How does a small protein grip a surface where an exposed strand edge, oily side chains and charged groups lie side by side? The strand offers backbone hydrogen bonds, the oily patches can be shielded from water, and the charges are costly to bury without a partner. This is the problem posed by a PqqD family protein from an Omnitrophica bacterium.

Target sequence: MDLSQRYTIDKDKVTYRIIDNEAVILNLDNGYYYSLNEVGTRIWEAIDKQKDLSQILNFLKEEHQLPERQLKSDLMGLVKDLEKEELIGTYEPQQRLAGLHKITA

The starting design, an 85-residue minibinder: SLLEAESRMFERLLRQLKEVADEMGLGDDYVIEQEVVREDPLIPRLKGRVRVLPSANGDSEEEVAEKQRRFNRLAKEVVESLSSQ

Co-folded model of the target and the binder:
Amino acid sequence: MDLSQRYTIDKDKVTYRIIDNEAVILNLDNGYYYSLNEVGTRIWEAIDKQKDLSQILNFLKEEHQLPERQLKSDLMGLVKDLEKEELIGTYEPQQRLAGLHKITA
Amino acid sequence: SLLEAESRMFERLLRQLKEVADEMGLGDDYVIEQEVVREDPLIPRLKGRVRVLPSANGDSEEEVAEKQRRFNRLAKEVVESLSSQ
């Protein structure tokens, strides 16, 4: 896992608003909307500001009294879910296309 | 239900999306689908959708899809009109 990885939000495909420190996110292609709590919203905002995963993990460590390994697992789990729902993608072109370059099928 | 503890934002959004359905004249021709994406103690994730149904007069698949696309465009305006308190 590469903590220097950055993700981006495609504003042509995703719109969002933050109310009372909670995000609502709309996928414009399929009409699904999503809700994140305060912690998830802080991570979402950091992704929108193009922070890398190490920067995001650092502020989680400052805000929570949980083991770093657990926070990293929680962060990576959220990132994977957001990517699966097509709400975020990889920022760097070579990282975004890593699966395509490796896939023969 | 699992979604009764959802945020005030989810309730506000659903209320406004129902208003969109009314403005489109959908009547009872839609359902609200909601589910928990992840029951994570630190970062739970919820998702939902308003799914347009065929009308009582019998919409084709294409007519339903067109209504769905129009609904989704209006939903974008709803989300973008929400404001922080």

The binder's second strand pairs with the target strand bearing Tyr33 and Ser35, while its two helices, first strand and a loop touch the surrounding surface. Nothing here is measured at the bench: all structures and outcomes are computed. Each mutant is made from the best design so far, the incumbent, and compared with it. Mutations are always in the binder, and they carry forward only when a mutant becomes the incumbent.

What happens with A5E/G48V?

Ala5, in the first helix, has no steady target contact, and Gly48, in the second strand, shares a backbone hydrogen bond with target Tyr33. The mutant is inferior by the score. Val48 keeps that bond, but Glu5 lands near target Glu22, and binder Phe10 loses contact with target Tyr33. Repulsion between the acids is a plausible cost, though the mutations are not tested separately.

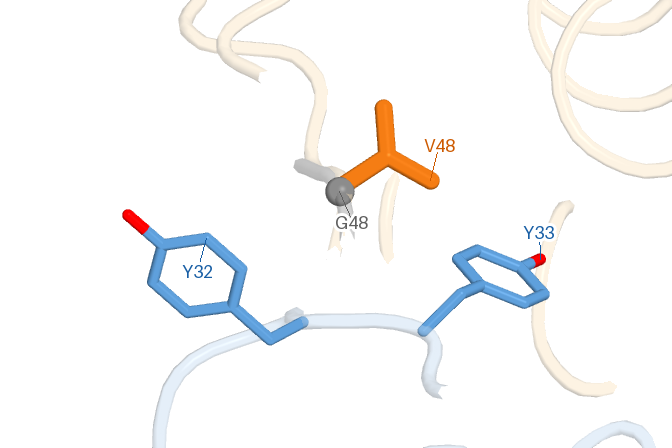
G48V beside target Tyr32 and Tyr33, with the old side chain in gray, the new one in orange and target residues in blue. Each close-up shows one of several predicted models, with close polar atoms joined by dashes; the description keeps to bonds found in a majority of the models.

How does R45Q/G48D fare?

Both sites lie in the second strand. Gly48 pairs with target Tyr33, while Arg45 forms a salt bridge with target Asp81, bonds to the Gly77 backbone and rests against Leu78. By the score, this mutant is far inferior. Gln45 exchanges those contacts for one with target Leu36, and Asp48 keeps the backbone bond. Both mutations may put polar groups in surroundings too oily for them.

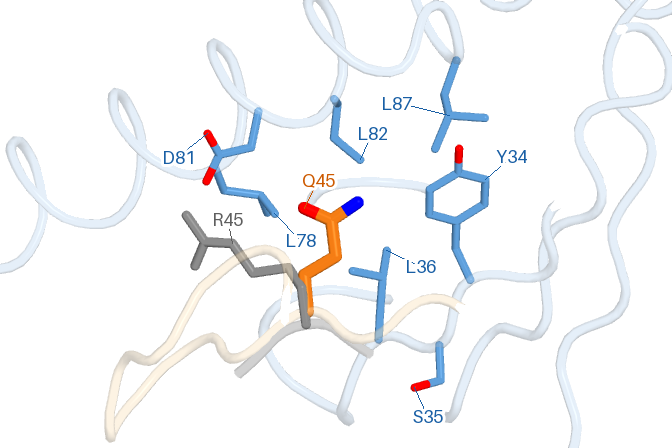
R45Q among target Leu36, Leu78, Asp81 and Leu82.

What comes of F10I/V79S?

Phe10, in the first helix, lies against target Tyr33 and Ser35; Val79, in the second, meets target Thr15, Tyr16 and Leu26. The result is far inferior. Ile10 retains its partners and adds target Val24, but Ser79 only grazes the surface, and binder Glu80 loses its hydrogen bond to target Thr15. Small, polar serine probably loosens the second helix's hold.

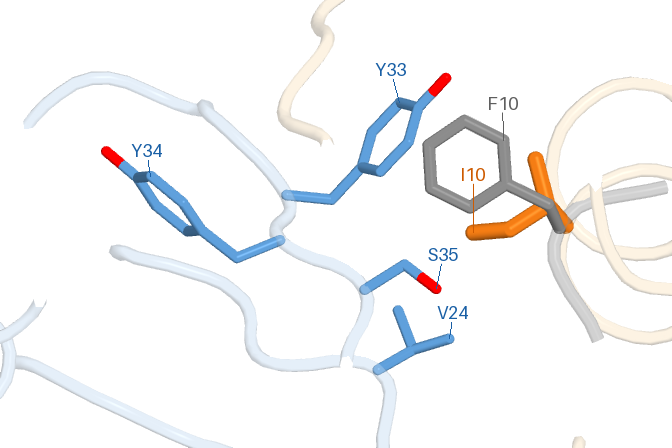
F10I with target Val24, Tyr33, Tyr34 and Ser35.

Where does S7D/A75Y stand?

Ser7, in the first helix, has no lasting partner, and Ala75, in the second, just brushes target Leu26. The score places the mutant as inferior. Asp7 also lacks a partner, while Tyr75 reaches target Leu26 and Tyr33. Binder Phe10 loses target Tyr33 and binder Val79 loses target Tyr16, so the bulky ring may gain its place at the expense of other packing.

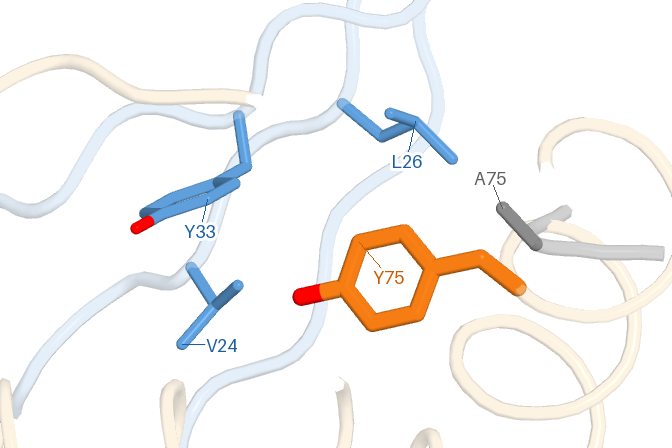
A75Y near target Val24, Leu26 and Tyr33.

What does R45L/S84N do?

Arg45 reaches from the second strand to target Gly77, Leu78 and Asp81, and Ser84, in the second helix, skims target Ile18, Ile19 and Asp20. This mutant is superior by the score and becomes the incumbent, with both mutations retained. Leu45 settles against target Tyr34, Leu36 and Leu82, while binder Arg38 takes over the contacts with target Gly77 and Leu78. Asn84 stays peripheral. The likely gain is a hydrophobic side chain in a hydrophobic patch, although R45L is not tried alone.

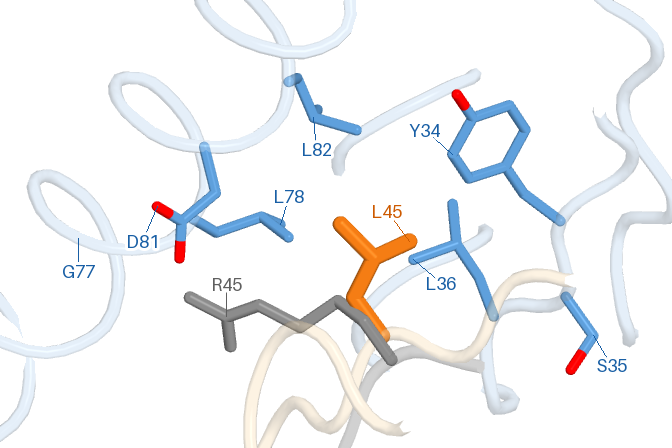
R45L with target Tyr34, Leu36, Asp81 and Leu82.

How does L45M/S83D compare?

Leu45 occupies the patch just described, and Ser83, in the second helix, hardly reaches target Ile19. The score is essentially unchanged, so the incumbent stays. Met45 has the same partners as leucine, suggesting that either oily chain suits the patch. Asp83 forms a salt bridge with target Arg17 without evident net benefit, perhaps because water competes for exposed charges.

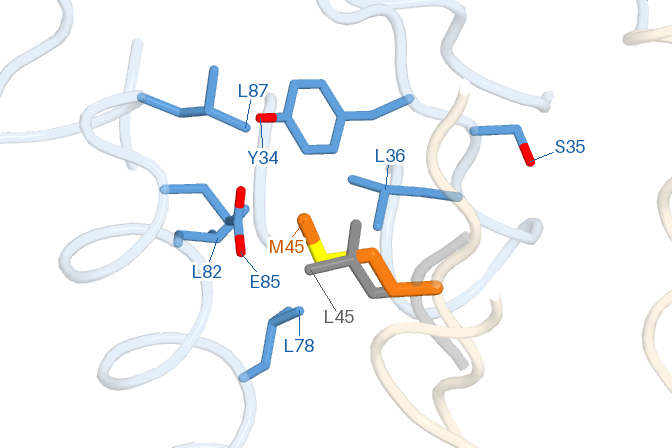
L45M against target Tyr34, Leu36 and Leu82.

What follows from M9W/G48V?

Met9, in the first helix, touches target Ile19 and Val24, and Gly48 makes its backbone bond with target Tyr33. The pair proves inferior. Trp9 and Val48 preserve those contacts, but binder Phe10 loses target Tyr33 and Tyr34, and binder Glu80 no longer bonds to target Thr15. The extra bulk seems to shift neighbors while finding no new partners of its own.

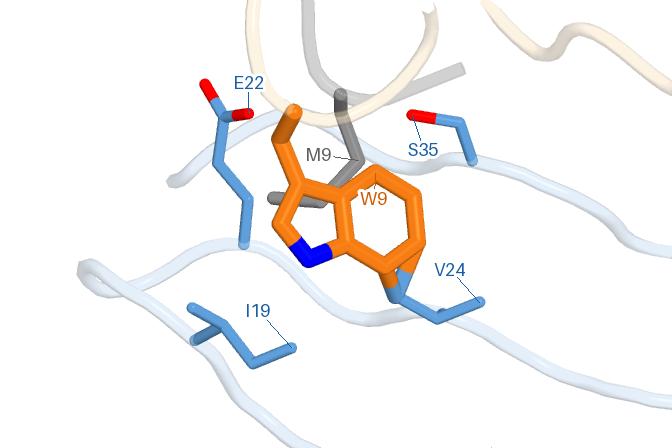
M9W beside target Ile19, Glu22, Val24 and Ser35.

What is the effect of I32G/S83I?

Ile32, in the first strand, only brushes target Tyr33, as Ser83 does target Ile19. The mutant is far inferior by the score. Gly32 has no steady contact and Ile83 leans on target Arg17, which hardly explains so large a drop. Glycine is flexible and a poor strand former, so the binder's own fold may suffer.

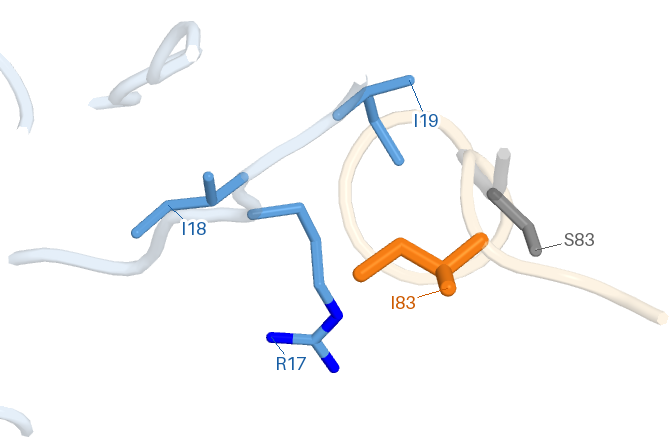
S83I near target Arg17, Ile18 and Ile19.

How does L13R/I43L turn out?

Leu13, in the first helix, rests on target Tyr33. The binder's loop residue Ile43 meets the target's Ile43, Asp74 and Leu78. By the score, the mutant is inferior. All those contacts survive, with Arg13 adding target Val24 and Leu43 adding target Val39. The contacts alone do not explain the result, but placing arginine's charge against a nonpolar surface could be costly.

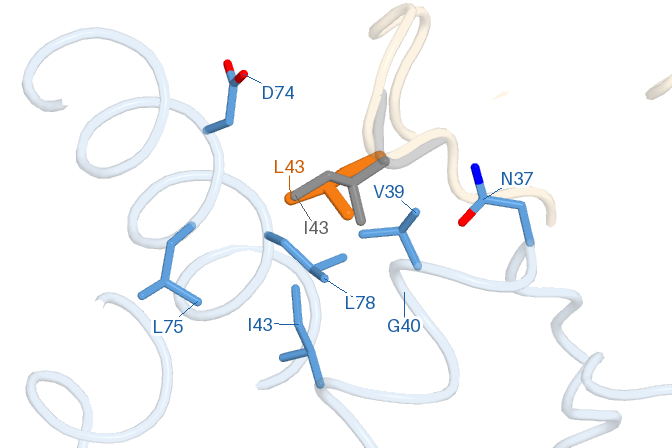
I43L among target Val39, Ile43, Asp74 and Leu78.

What happens with G48V/A75L?

Gly48 holds target Tyr33 through the backbone alone, and Ala75 scarcely reaches target Leu26. This combination is superior by the score, and both mutations pass into the new incumbent. Val48 now lies against target Tyr33 as well as bonding to it, and Leu75 rests on target Leu26. Elsewhere, binder Arg8 gains a salt bridge with target Glu22, and binder Met9 reaches target Ser35 and Leu36. Since G48V also appears in inferior mutants, its value probably depends on its company: valine and leucine may fill this space well together.

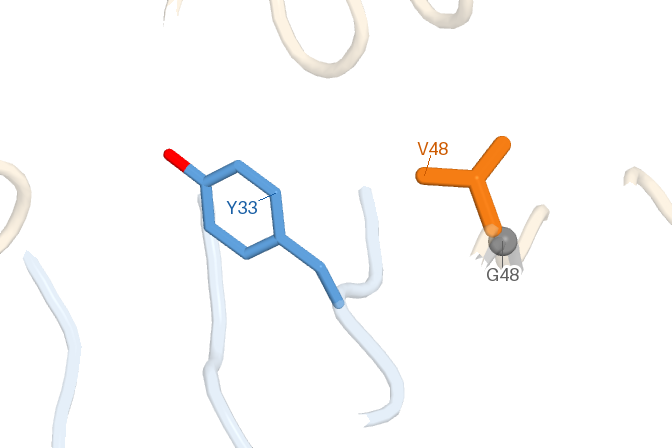
G48V beside target Tyr33.

Where does E33L/K47M land?

Binder Glu33, in the first strand, grazes target Tyr32. Lys47, in the second, lies along target Tyr32 and Tyr34 and forms a salt bridge with Glu85. The mutant is about level with the incumbent and is not kept. Leu33 has no steady contact, and Met47 keeps the tyrosines without the salt bridge. Lysine's hydrocarbon stem may therefore matter more here than its charge.

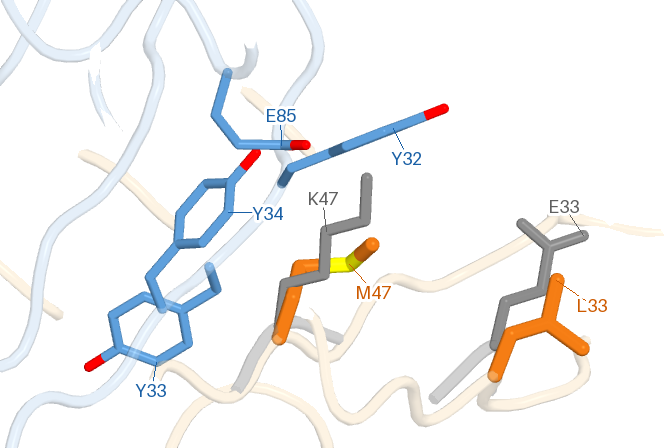
K47M and E33L with target Tyr32, Tyr33, Tyr34 and Glu85.

What does D40S/K76E bring?

Asp40, in the loop, sits near the like charge of target Asp74, and Lys76, in the second helix, touches target Leu28. The outcome is inferior by the score. Ser40 removes the charge conflict but hardly engages the target, and Glu76 shifts to target Leu26. Binder Met9 also leaves target Ser35, Leu36 and Asn37. These rearrangements may outweigh any electrostatic relief.

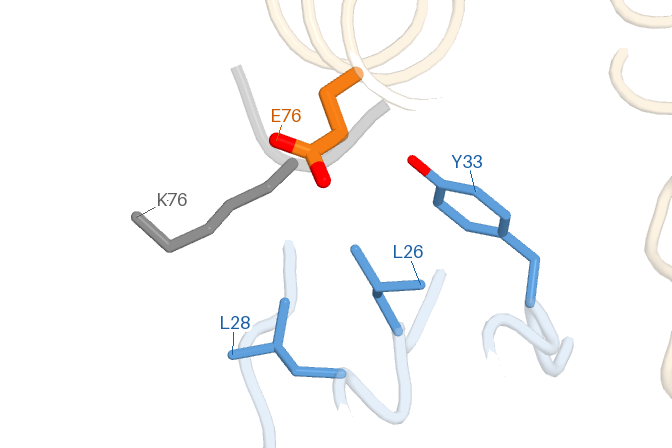
K76E near target Leu26, Leu28 and Tyr33.

How does R12Q/V37I perform?

Arg12, in the first helix, covers target Ile19 and Val24 and forms salt bridges with Asp20 and Glu22. Val37, in the first strand, touches target Asp81. The score shows no clear difference, and the incumbent remains. Gln12 loses the bridges and most of the packing, while Ile37 adds target Tyr34 and Glu85. A loss and a gain may cancel, or neither may matter much.

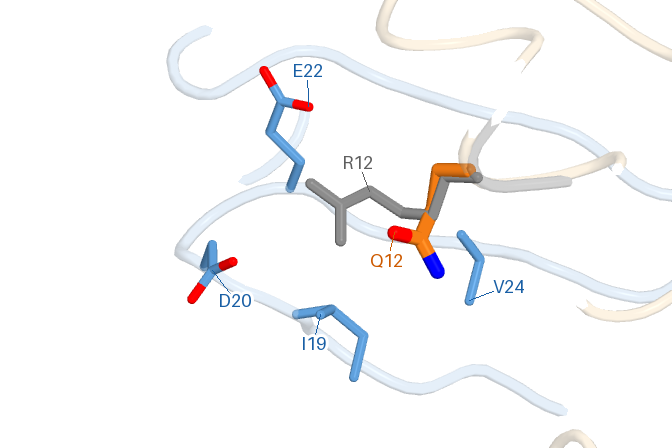
R12Q with target Ile19, Asp20, Glu22 and Val24.

What results from I43R/L46N?

Binder Ile43 sits against target Ile43, Asp74 and Leu78, and Leu46, in the second strand, shares a backbone bond with target Ser35. This mutant comes out far inferior. Arg43 bonds to the backbone of target Asp74 but loses target Ile43, while Asn46 keeps the strand pairing. Replacing hydrophobic side chains with polar ones probably harms packing, possibly within the binder too.

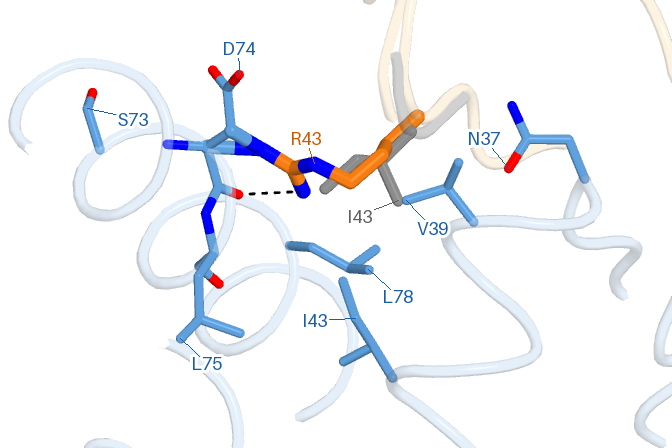
I43R among target Ile43, Asp74 and Leu78.

What about D40N/L82I?

Asp40 faces target Asp74, and binder Leu82, in the second helix, touches target Arg17 and Ile19. The mutant is roughly equal by the score and is set aside. Asn40 turns the charge conflict into a hydrogen bond, and Ile82 keeps its partners while adding a backbone bond to target Arg17. The contacts do not show why these apparently favorable changes yield nothing.

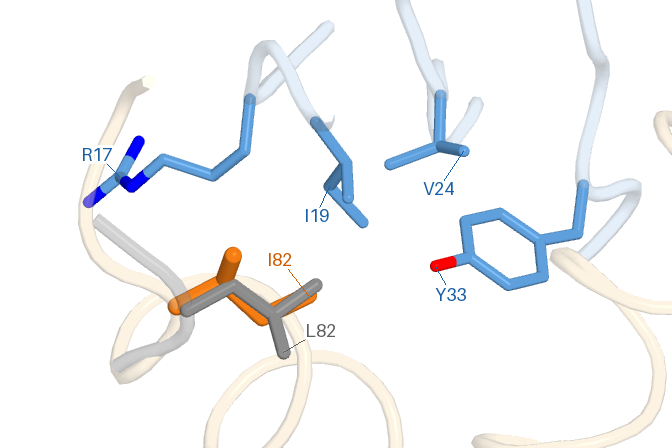
L82I beside target Arg17, Ile19 and Val24.

How does R8F/L75M fare?

Arg8, in the first helix, forms a salt bridge with target Glu22, and Leu75 rests on target Leu26. By the score, the mutant is inferior by a wide margin. Phe8 makes only glancing contact with the glutamate, and Met75 moves to target Tyr33. The lost charge pair and the lost packing on target Leu26 could both contribute.

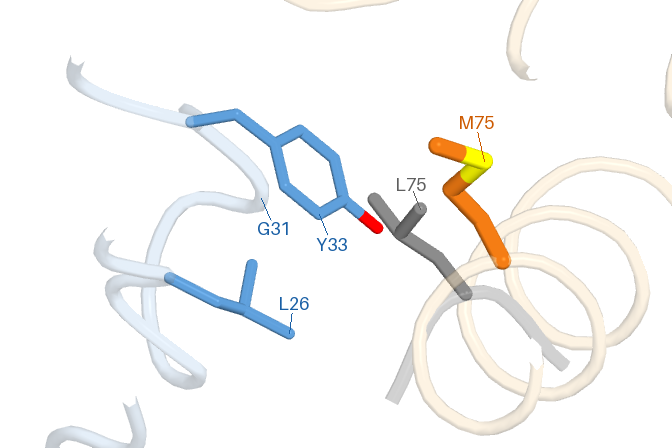
L75M with target Leu26, Gly31 and Tyr33.

What comes of D40T/V48G?

Asp40 lies near target Asp74, and Val48 both bonds to and leans on target Tyr33. The mutant is inferior by the score. Thr40 only skims the aspartate, and Gly48 keeps the backbone bond without the packing. Binder Arg8 also loses its bridge to target Glu22. This fits a useful role for valine when Leu75 is present, though D40T may share the blame.

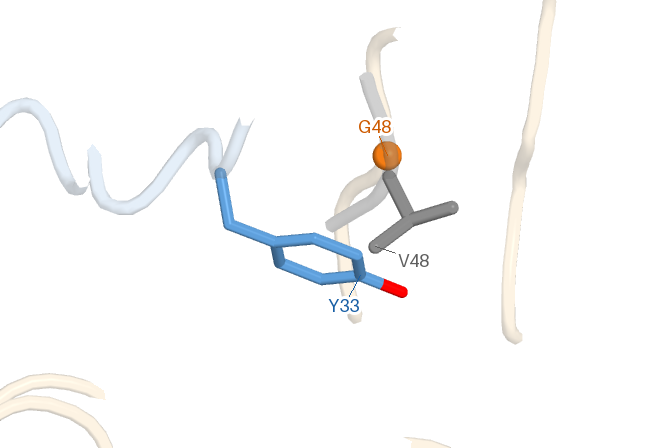
V48G beside target Tyr33.

Which design is best overall?

It carries R45L/G48V/A75L/S84N, is far superior to the start by the score, and has a confidently predicted interface.

Its sequence: SLLEAESRMFERLLRQLKEVADEMGLGDDYVIEQEVVREDPLIPLLKVRVRVLPSANGDSEEEVAEKQRRFNRLLKEVVESLSNQ

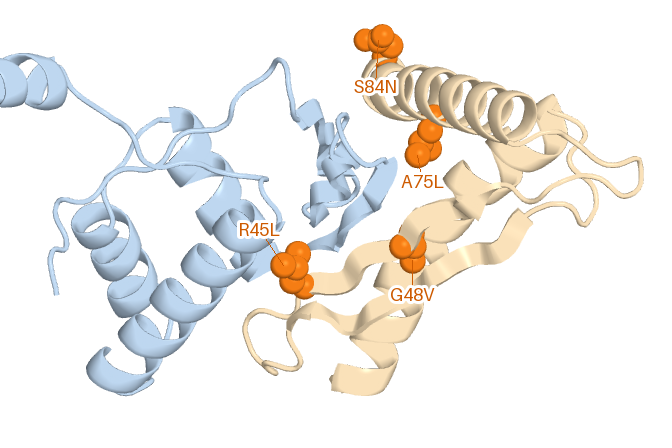
The whole final complex, with the target in pale blue, the binder in pale orange and side chains that differ from the start as orange spheres.

What does this target want from a binder?

The predictions favor a paired strand surrounded by well-fitted hydrophobic side chains. Binder positions 46 and 48 supply backbone bonds to target Ser35 and Tyr33. Position 45 suits leucine or methionine against target Tyr34, Leu36 and Leu82, and binder Val48 and Leu75 are favored together, covering target Tyr33 and Leu26. The best design also keeps aliphatic side chains at binder positions 13, 43, 46 and 79. Around these, binder Arg8 and Arg38 meet target Glu22 and Asp81, and binder Glu80 bonds to target Thr15 and Arg17, while the salt bridges from binder positions 12 and 47 appear more dispensable.

Because the mutations come in pairs, these assignments remain inferences. With that caution, the predictions disfavor polar or charged replacements at the aliphatic positions, large rings at binder positions 8, 9 and 75, an added acid near target Glu22, and glycine at binder position 32. An extra hydrogen bond or salt bridge need not improve predicted binding; the favored changes bring modest nonpolar side chains onto the target's nonpolar surface.